# An antibody Fv against a DUF1330 protein, one side chain at a time

Our starting design was an antibody Fv modelled against a largely helical face of a DUF1330 domain-containing protein from Alphaproteobacteria, with loops from both the heavy chain (HC) and the light chain (LC) resting on the surface. All structures and binding effects here were predicted by a model, and none was measured in an experiment.

Target: MAAYIIAQIDVTDLEGYKKYASQTVAIAESFGGKCLVKAGASEQIEGAGPDRHVVIEMPDVATAKAFYNSDVYRAILPIALKNSNRDLVIVEGV

Starting design: VH: QVQLVQSGAEVKKPGSSVKVSCKASGGNFEDYTVHWVRQAPGQGLEWIGRIYPLIGLTNYNQKFKGRATITADKSTSTAYMELSSLRSEDTAVYYCARRYFIEDKLEEYWGQGTLVTVSS VL: QIQLTQSPSSLSASVGDRVTITCSASSSVILLYWYQQKPGKAPKAWIYYADKLASGVPSRFSGSGSGTDYTLTISSLQPEDFATYYCQQIDLYTSTFGGGTKVEIK

Predicted starting complex, target first:
Amino acid sequence: MAAYIIAQIDVTDLEGYKKYASQTVAIAESFGGKCLVKAGASEQIEGAGPDRHVVIEMPDVATAKAFYNSDVYRAILPIALKNSNRDLVIVEGV
Amino acid sequence: QVQLVQSGAEVKKPGSSVKVSCKASGGNFEDYTVHWVRQAPGQGLEWIGRIYPLIGLTNYNQKFKGRATITADKSTSTAYMELSSLRSEDTAVYYCARRYFIEDKLEEYWGQGTLVTVSS
Amino acid sequence: QIQLTQSPSSLSASVGDRVTITCSASSSVILLYWYQQKPGKAPKAWIYYADKLASGVPSRFSGSGSGTDYTLTISSLQPEDFATYYCQQIDLYTSTFGGGTKVEIK
């Protein structure tokens, strides 16, 4: 079953964050992932939340975990954590 | 405590194949990448490839594509590297290595090495 | 695949000397490691992510660099530091090692 990495991101330093963000799609694709949403225009319909969203489709939950724990992703993850406040979840699809 | 134990030394003839095993203990086998590296006598380190055991995804050094096959058996916590069509220049010590993350700290463990000698 | 060129290939130095080893990549690398290897032993991770010391590595070691050019520095060489040092890059699909730098006692 496909899985989805869903991130909601409050970017605190955009120039810094871009150094991370410019690399993420290539890394995800190397695991068979597909980026469906990357900072697309959004409209807040209910509640409150950050204005940047990322959705990456992965072949399954195991692959999403392998991606997150990979050497190449872990090398750039600190850049994301330094330059944003974000929530990231792995969700199993239907 | 993580340990990597490799299979014993082998002597092989040119044209044959070798399969080296790397059994992990004392850790979560599935969560760690396994890398295979070799070192010919008196020479430097050479990366052969890697496997992500949880998903079976492999990547190979272009030099070994078509000859090297890396696999993992999650039920026995063992990774394997098979090299086919052996030549004398394949004589080397073959190592498995694993990277392990605790928070943002890297720990890396190496097997003891397996000498493969290719001679007629 | 990315080629890594280490320089020098070998060096002789005295205890107390400052030693600098370089690793140059044919194109920008994502991840750069340094290893120490002594004869007859498996390599040990020494510096990871270009500048972070592995557990148990003395503070006289440091790493720096980004993009294509990286260095390992020993501020005051000690007898136990005589070894061969390798750089390794890891990218999305492959990895390569540098040719190594042998550090010998003068």
């Amino acid at each position: 079953m496909a899985a989805y990495i869903i991130a909601q991101i409050d970017v605190t330093d955009l120039e810094g964050y871009k150094k991370y963000a410019s690399q993420t799609v290539a890394i995800a694709e190397s695991f068979g992932g597909k980026c469906l949403v990357k900072a697309g225009a959004s409209e807040q319909i209910e509640g409150a939340g950050p204005d940047r969203h990322v959705v990456i489709e992965m072949p399954d939950v195991a692959t999403a975990k392998a991606f997150y724990n990979s050497d190449v992703y872990r090398a750039i993850l600190p850049i994301a954590l330094k330059n944003s406040n974000r929530d990231l979840v792995i969700v199993e699809g239907v | 405590q993580v340990q990597l134990v490799q299979s014993g030394a082998e002597v092989k003839k040119p044209g044959s194949s070798v399969k080296v095993s790397c059994k992990a203990s004392g850790g979560n086998f599935e969560d760690y990448t396994v890398h295979w590296v070799r070192q010919a006598p008196g020479q430097g380190l050479e990366w052969i490839g890697r496997i992500y055991p949880l998903i079976g995804l492999t990547n190979y050094n272009q030099k070994f594509k078509g000859r090297a096959t890396i696999t993992a058996d999650k039920s026995t916590s063992t990774a394997y590297m098979e090299l086919s069509s052996l030549r004398s220049e394949d004589t080397a010590v073959y190592y498995c290595a694993r990277r392990y993350f605790i928070e943002d700290k890297l720990e890396e463990y190496w097997g003891q090495g397996t000498l493969v000698t290719v001679s007629s | 695949q990315i080629q890594l060129t280490q320089s020098p290939s070998s060096l002789s130095a005295s205890v107390g000397d400052r030693v600098t080893i370089t690793c140059s990549a044919s194109s920008s690398v994502i991840l750069l490691y340094w290893y120490q290897q002594k004869p007859g032993k498996a390599p040990k991770a020494w510096i990871y992510y270009a500048d972070k010391l592995a557990s148990g590595v003395p503070s006289r070691f440091s790493g720096s660099g980004s993009g294509t050019d990286y260095t390992l520095t020993i501020s005051s060489l000690q007898p136990e530091d005589f070894a061969t040092y390798y750089c390794q890059q890891i990218d999305l699909y492959t990895s390569t090692f540098g040719g190594g730098t042998k550090v010998e006692i003068k």

Numbering runs sequentially along each chain, without an antibody scheme. In CDR-H2, HC Y52 and L57 lay against target F31, while HC L54 and I55 met the helix around target A62. In CDR-H3, HC R99 formed a salt bridge with target D71, and HC F101 and E103 engaged target R74. LC L31 and Y49 shared target A75, LC L92 reached target A26, I27 and V72, and LC Y93 leaned on target S30. This was our first working design, the one a trial had to beat.

## 1. LC L92I

LC L92I left predicted binding unchanged. Isoleucine in this CDR-L3 position kept target A26 and I27 but let go of V72, while HC R99 gained packing against target D71. A differently branched aliphatic side chain was tolerated, though the working design kept its leucine.

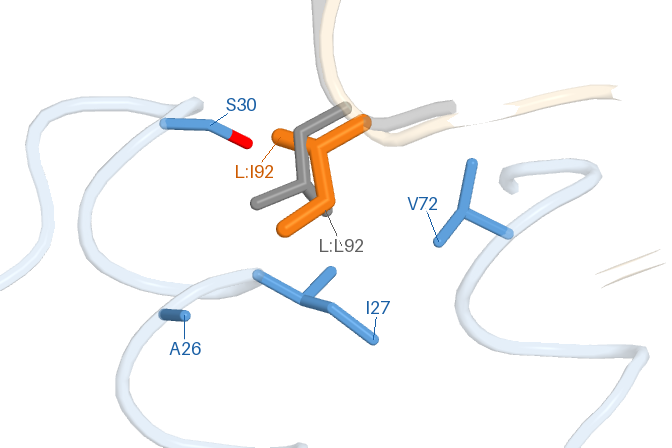
LC L92I, with the old side chain in gray, the new one in orange, and target A26, I27, S30 and V72 in blue. In every panel, a dashed line is a polar contact in that particular model; the text goes by what most predictions agree on, which may be fewer bonds.

## 2. HC F101N

With HC F101N, the design ranked about the same. The smaller, polar asparagine lay against target R74 as phenylalanine had, which suggested that this CDR-H3 contact did not need a ring. The substitution was not carried forward.

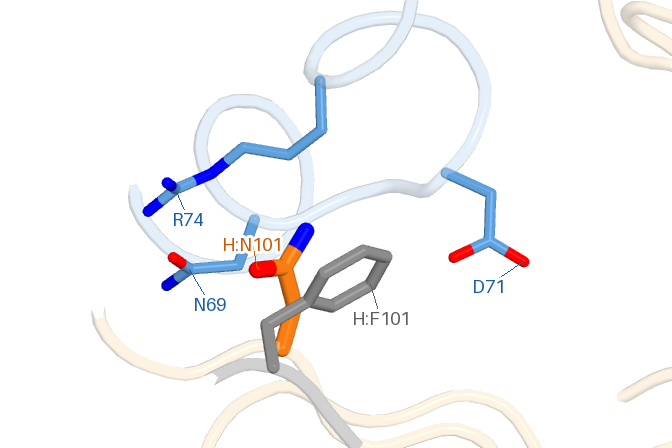
HC F101N beside target N69, D71 and R74.

## 3. HC Y52F

HC Y52F ranked worse. Tyrosine had rested on target F31 and S70, and with phenylalanine the antibody could not be placed reliably. Only a hydroxyl had gone, so that polar tip probably mattered, although no hydrogen bond was identified to explain why.

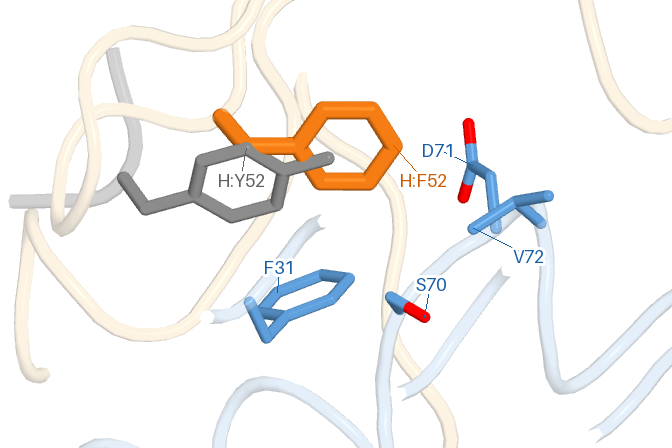
HC Y52F with target F31, S70, D71 and V72.

## 4. LC L92W

Predicted binding was reduced by LC L92W. Leucine had fitted against the nonpolar patch of target A26, I27 and V72, whereas tryptophan gave no dependable model of the complex. Its rigid double ring may have been too bulky there.

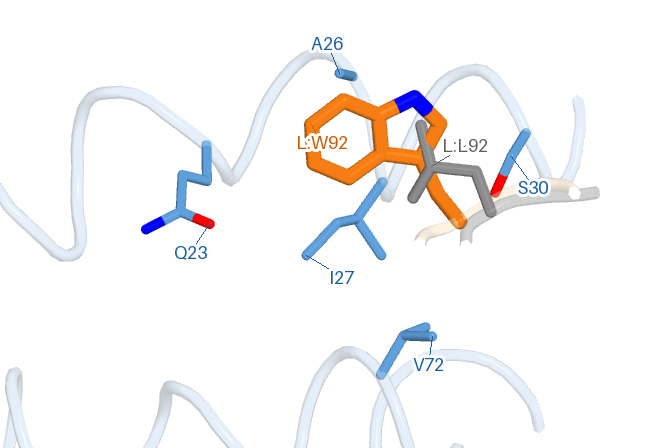
LC L92W among target Q23, A26, I27, S30 and V72.

## 5. LC I30V

In CDR-L1, LC I30V made little difference to the ranking. Both side chains only grazed target Q23. Elsewhere, LC L31 picked up target V72 and LC Y49 made a hydrogen bond to the backbone of target A75. Those extra contacts brought no advantage, and the working design stayed as it was.

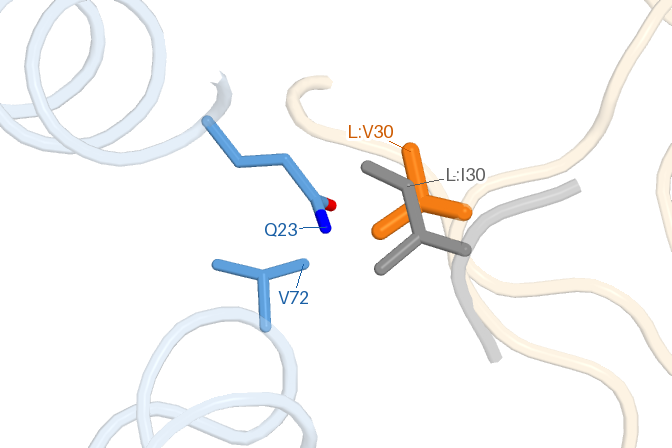
LC I30V near target Q23 and V72.

## 6. HC Y52G

HC Y52G ranked far worse. Glycine removed the entire side chain that had met target F31 and S70, and the binding orientation became uncertain. The drop exceeded that for phenylalanine, suggesting a role for the ring itself, though glycine may also have loosened the loop.

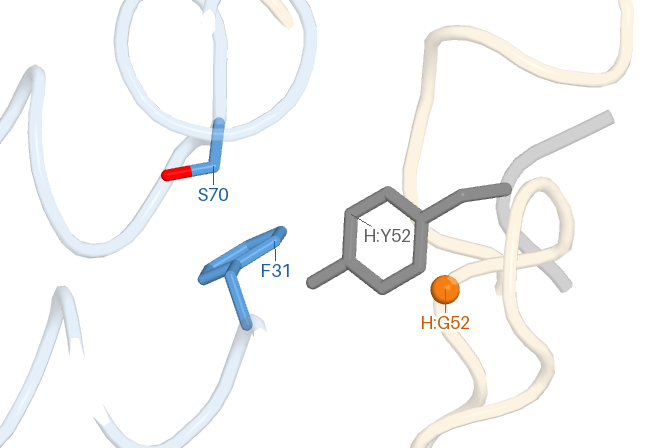
HC Y52G opposite target F31 and S70.

## 7. HC L57W

After HC L57W, predicted binding was sharply reduced. Leucine had supplied a nonpolar partner for target F31, but the tryptophan variant found no convincing placement. Aromatic rings often pair well, yet there may have been no room for one so large.

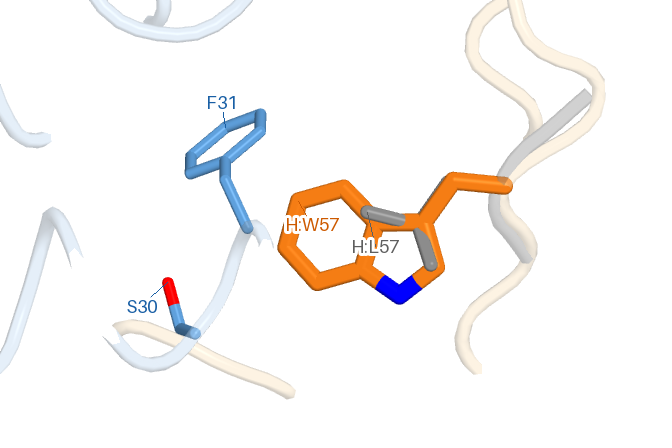
HC L57W laid onto the earlier design's pose, with target S30 and F31.

## 8. HC I102T/LC Y49F

The pair HC I102T/LC Y49F ranked better and became the working design. Neither isoleucine nor threonine at HC 102, in CDR-H3, touched the target consistently. In CDR-L2, tyrosine had contacted target A75, and phenylalanine now met both R74 and A75. Losing the hydroxyl may have let the ring settle against the nonpolar part of the arginine. Because the substitutions arrived together, we could not credit either alone.

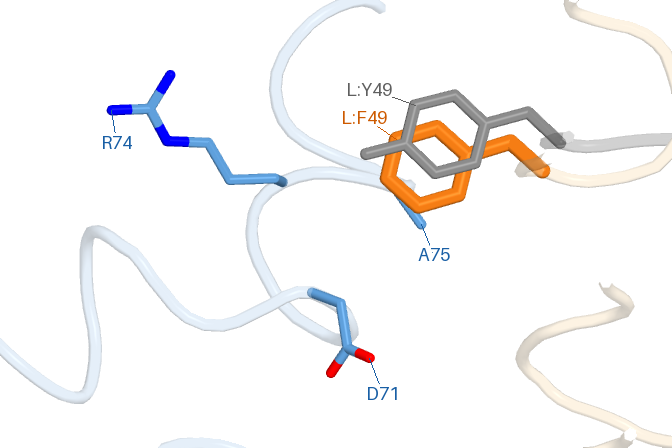
LC Y49F alongside target D71, R74 and A75.

## 9. LC Y93F

LC Y93F ranked worse than the new working design. Both rings lay against target S30, so the contacts did not explain the loss. The hydroxyl may have suited the polar surroundings of this CDR-L3 position.

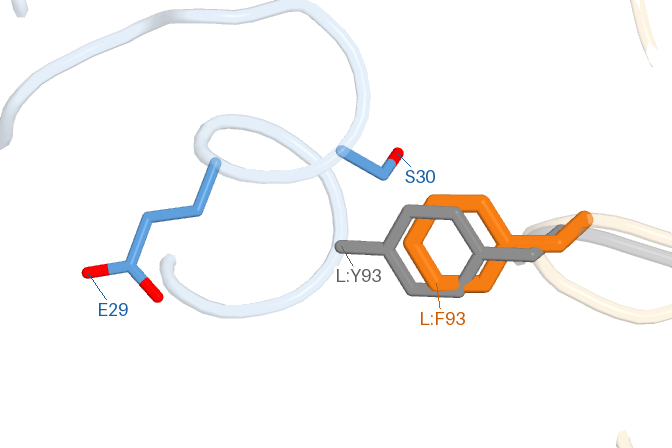
LC Y93F next to target E29 and S30.

## 10. LC L31K/F49K

Predicted binding was greatly reduced with LC L31K/F49K. In the working design, the leucine covered target D71, V72 and A75, and the phenylalanine covered R74 and A75. With two lysines, no reliable arrangement emerged. Positive charges were plausibly unwelcome over nonpolar residues and beside target R74, despite nearby D71, but their separate effects remained unknown.

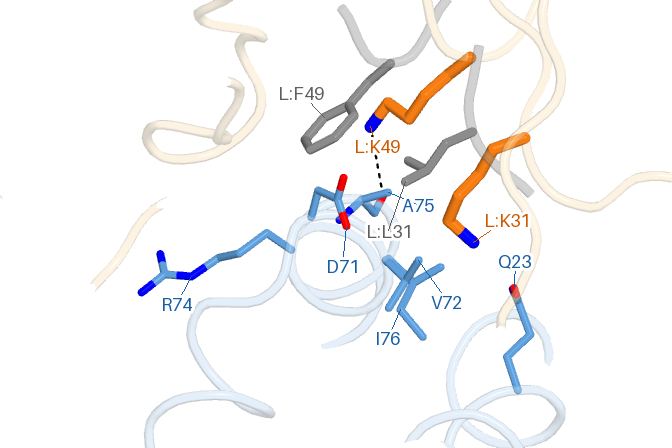
LC L31K/F49K with target D71, V72, R74, A75 and I76.

## 11. HC I55T

Back in CDR-H2, HC I55T ranked far worse. Isoleucine had sat against target A62 and T63, while threonine left the antibody's position in doubt. Both residues branch at the beta carbon, so the likely problem was the smaller nonpolar surface or a hydroxyl buried without a partner.

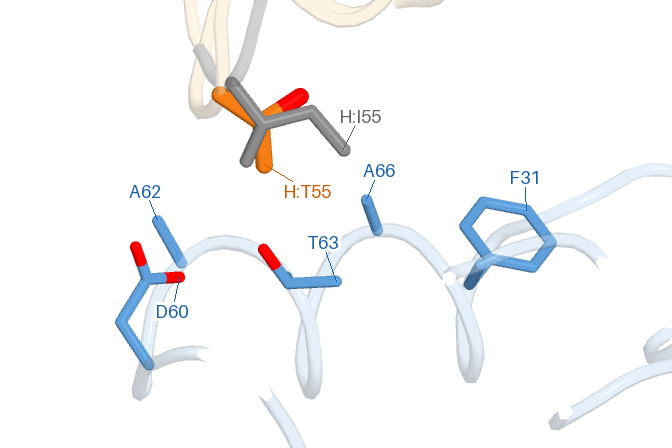
HC I55T facing target F31, A62, T63 and A66.

## 12. HC L57V

HC L57V reduced predicted binding. Leucine had reached target F31, but the shorter valine held no lasting contact. Taken with the tryptophan result, this suggested a position that needed reach without excessive bulk.

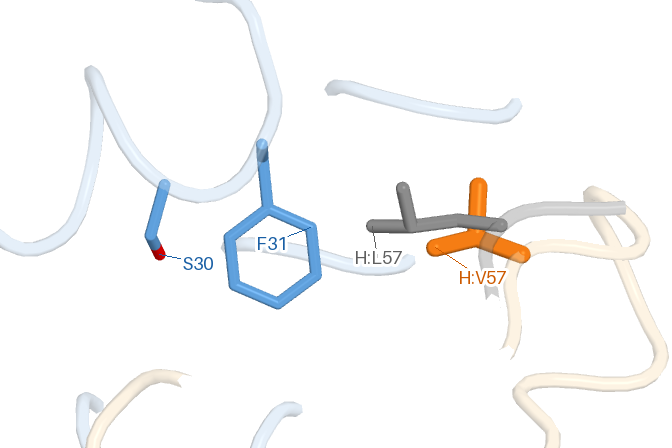
HC L57V near target S30 and F31.

## 13. HC L54N

Predicted binding was improved by HC L54N, which joined the working design. Leucine had pressed against target A62, whereas asparagine only brushed it, so the contacts offered no clear reason for the gain. A polar residue may have been more comfortable at a partly exposed spot, or may have favored a useful CDR-H2 shape.

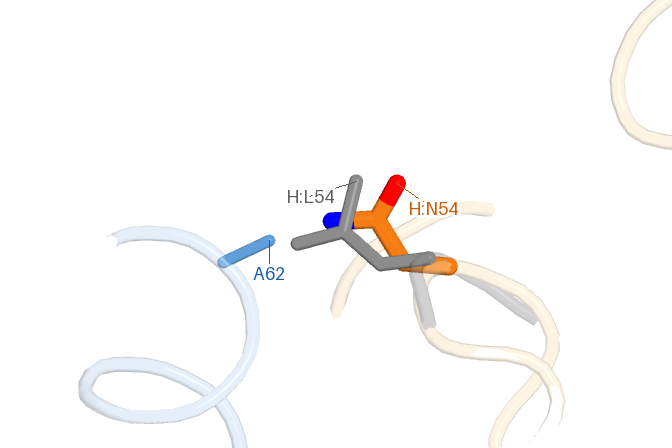
HC L54N beside target A62.

## 14. HC L57M

HC L57M ranked about level with the working design and was not adopted. Methionine preserved the contact with target F31. Being long, flexible and nonpolar, it apparently provided the reach that valine lacked without the bulk of tryptophan.

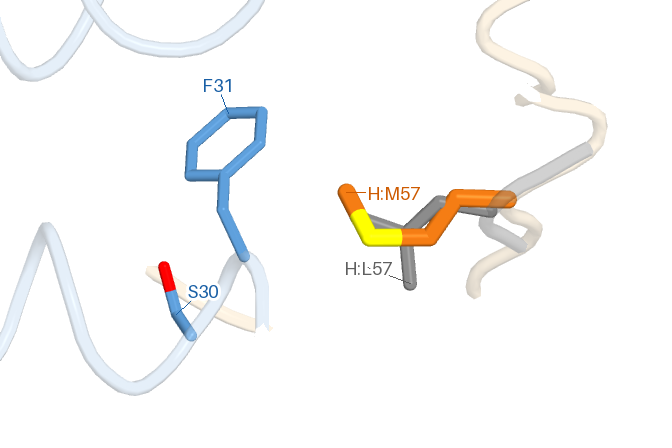
HC L57M with target S30 and F31.

## 15. LC Y33T/L92W

The design carrying LC Y33T/L92W ranked worse. In CDR-L1, threonine lost the hydrogen bond that tyrosine had made to target D71. Tryptophan kept target A26 and I27 but exchanged V72 for S30, and LC L31 also lost target V72. The missing hydrogen bond may have hurt, but tryptophan alone had already ranked worse in an earlier design, so the cost of threonine was unclear.

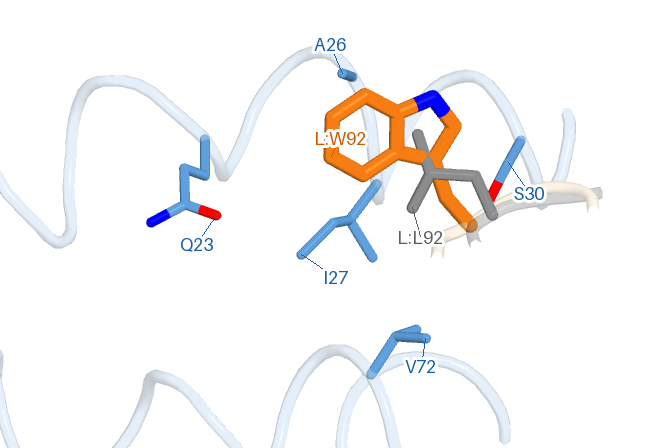
LC L92W with target Q23, A26, I27, S30 and V72.

## 16. LC L92F

With LC L92F, predicted binding was reduced. Phenylalanine retained target A26 and I27 and lost V72. Isoleucine had shed that same contact without penalty, so the likelier cause was the size and flat shape of an aromatic ring, in keeping with the tryptophan results.

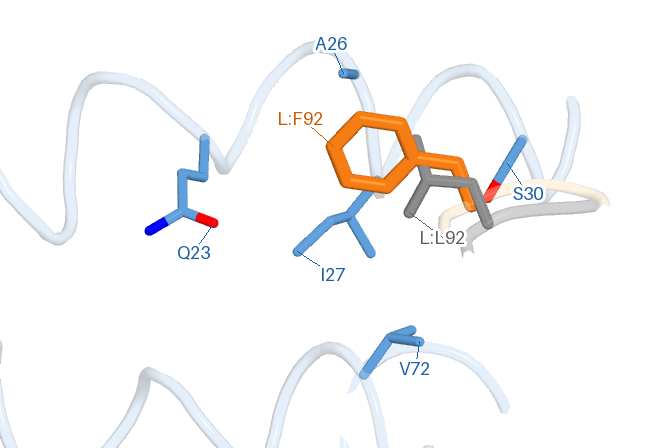
LC L92F among target Q23, A26, I27, S30 and V72.

## 17. LC L31A

LC L31A ranked better and was kept. Leucine had covered target D71, V72 and A75, while alanine only skimmed D71 and A75. Meanwhile, LC I30 took up contact with target V72 and LC L92 released it. The smaller side chain may have allowed CDR-L1 to settle more comfortably against the helix.

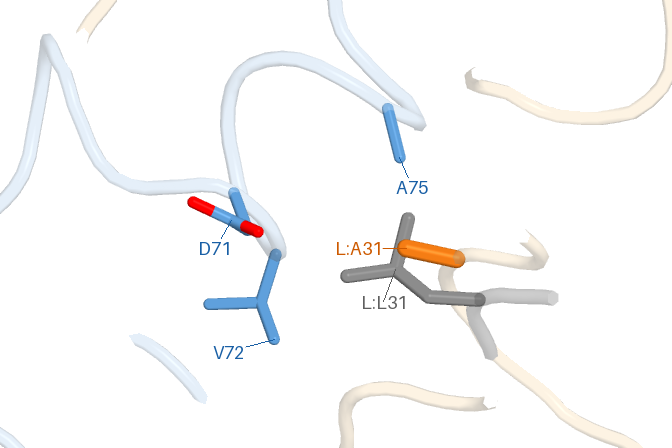
LC L31A opposite target D71, V72 and A75.

## The resulting design

The best design overall carried HC L54N/I102T and LC L31A/Y49F. It ranked far better than the start, and its interface was predicted with confidence.

Final design: VH: QVQLVQSGAEVKKPGSSVKVSCKASGGNFEDYTVHWVRQAPGQGLEWIGRIYPNIGLTNYNQKFKGRATITADKSTSTAYMELSSLRSEDTAVYYCARRYFTEDKLEEYWGQGTLVTVSS VL: QIQLTQSPSSLSASVGDRVTITCSASSSVIALYWYQQKPGKAPKAWIYFADKLASGVPSRFSGSGSGTDYTLTISSLQPEDFATYYCQQIDLYTSTFGGGTKVEIK

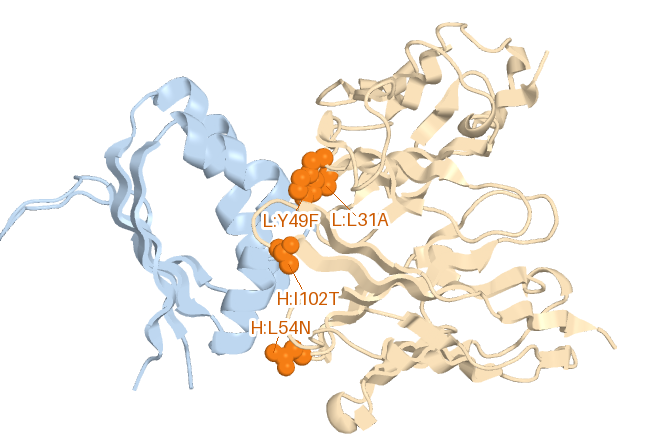
The whole final complex, with the target in pale blue, the binder in pale orange, and side chains that differ from the start as orange spheres.

So what did this target want from a binder? Around target F31, the predictions favored a closely fitted CDR-H2 cluster: tyrosine at HC 52, isoleucine at HC 55, and leucine or methionine at HC 57. Next door, at HC 54, polar asparagine was preferred to leucine.

Along the helix from target D71 to A75, the final model held a salt bridge from HC R99 and a hydrogen bond from LC Y33 to target D71, plus a backbone hydrogen bond between HC E103 and target R74, although none was tested alone. LC I90 rested on target D71 and LC I30 on target V72. The predictions favored a small residue at LC 31, tolerated asparagine at HC 101, and preferred phenylalanine at LC 49 when paired with threonine at HC 102. Over target A26, I27 and S30, they favored leucine or isoleucine at LC 92 and tyrosine at LC 93.

The changes to avoid, by these predictions, were aromatic rings at LC 92, a short or very bulky residue at HC 57, threonine at HC 55, paired lysines at LC 31 and 49, and trimming the tyrosine at HC 52 or LC 93, even by its hydroxyl alone.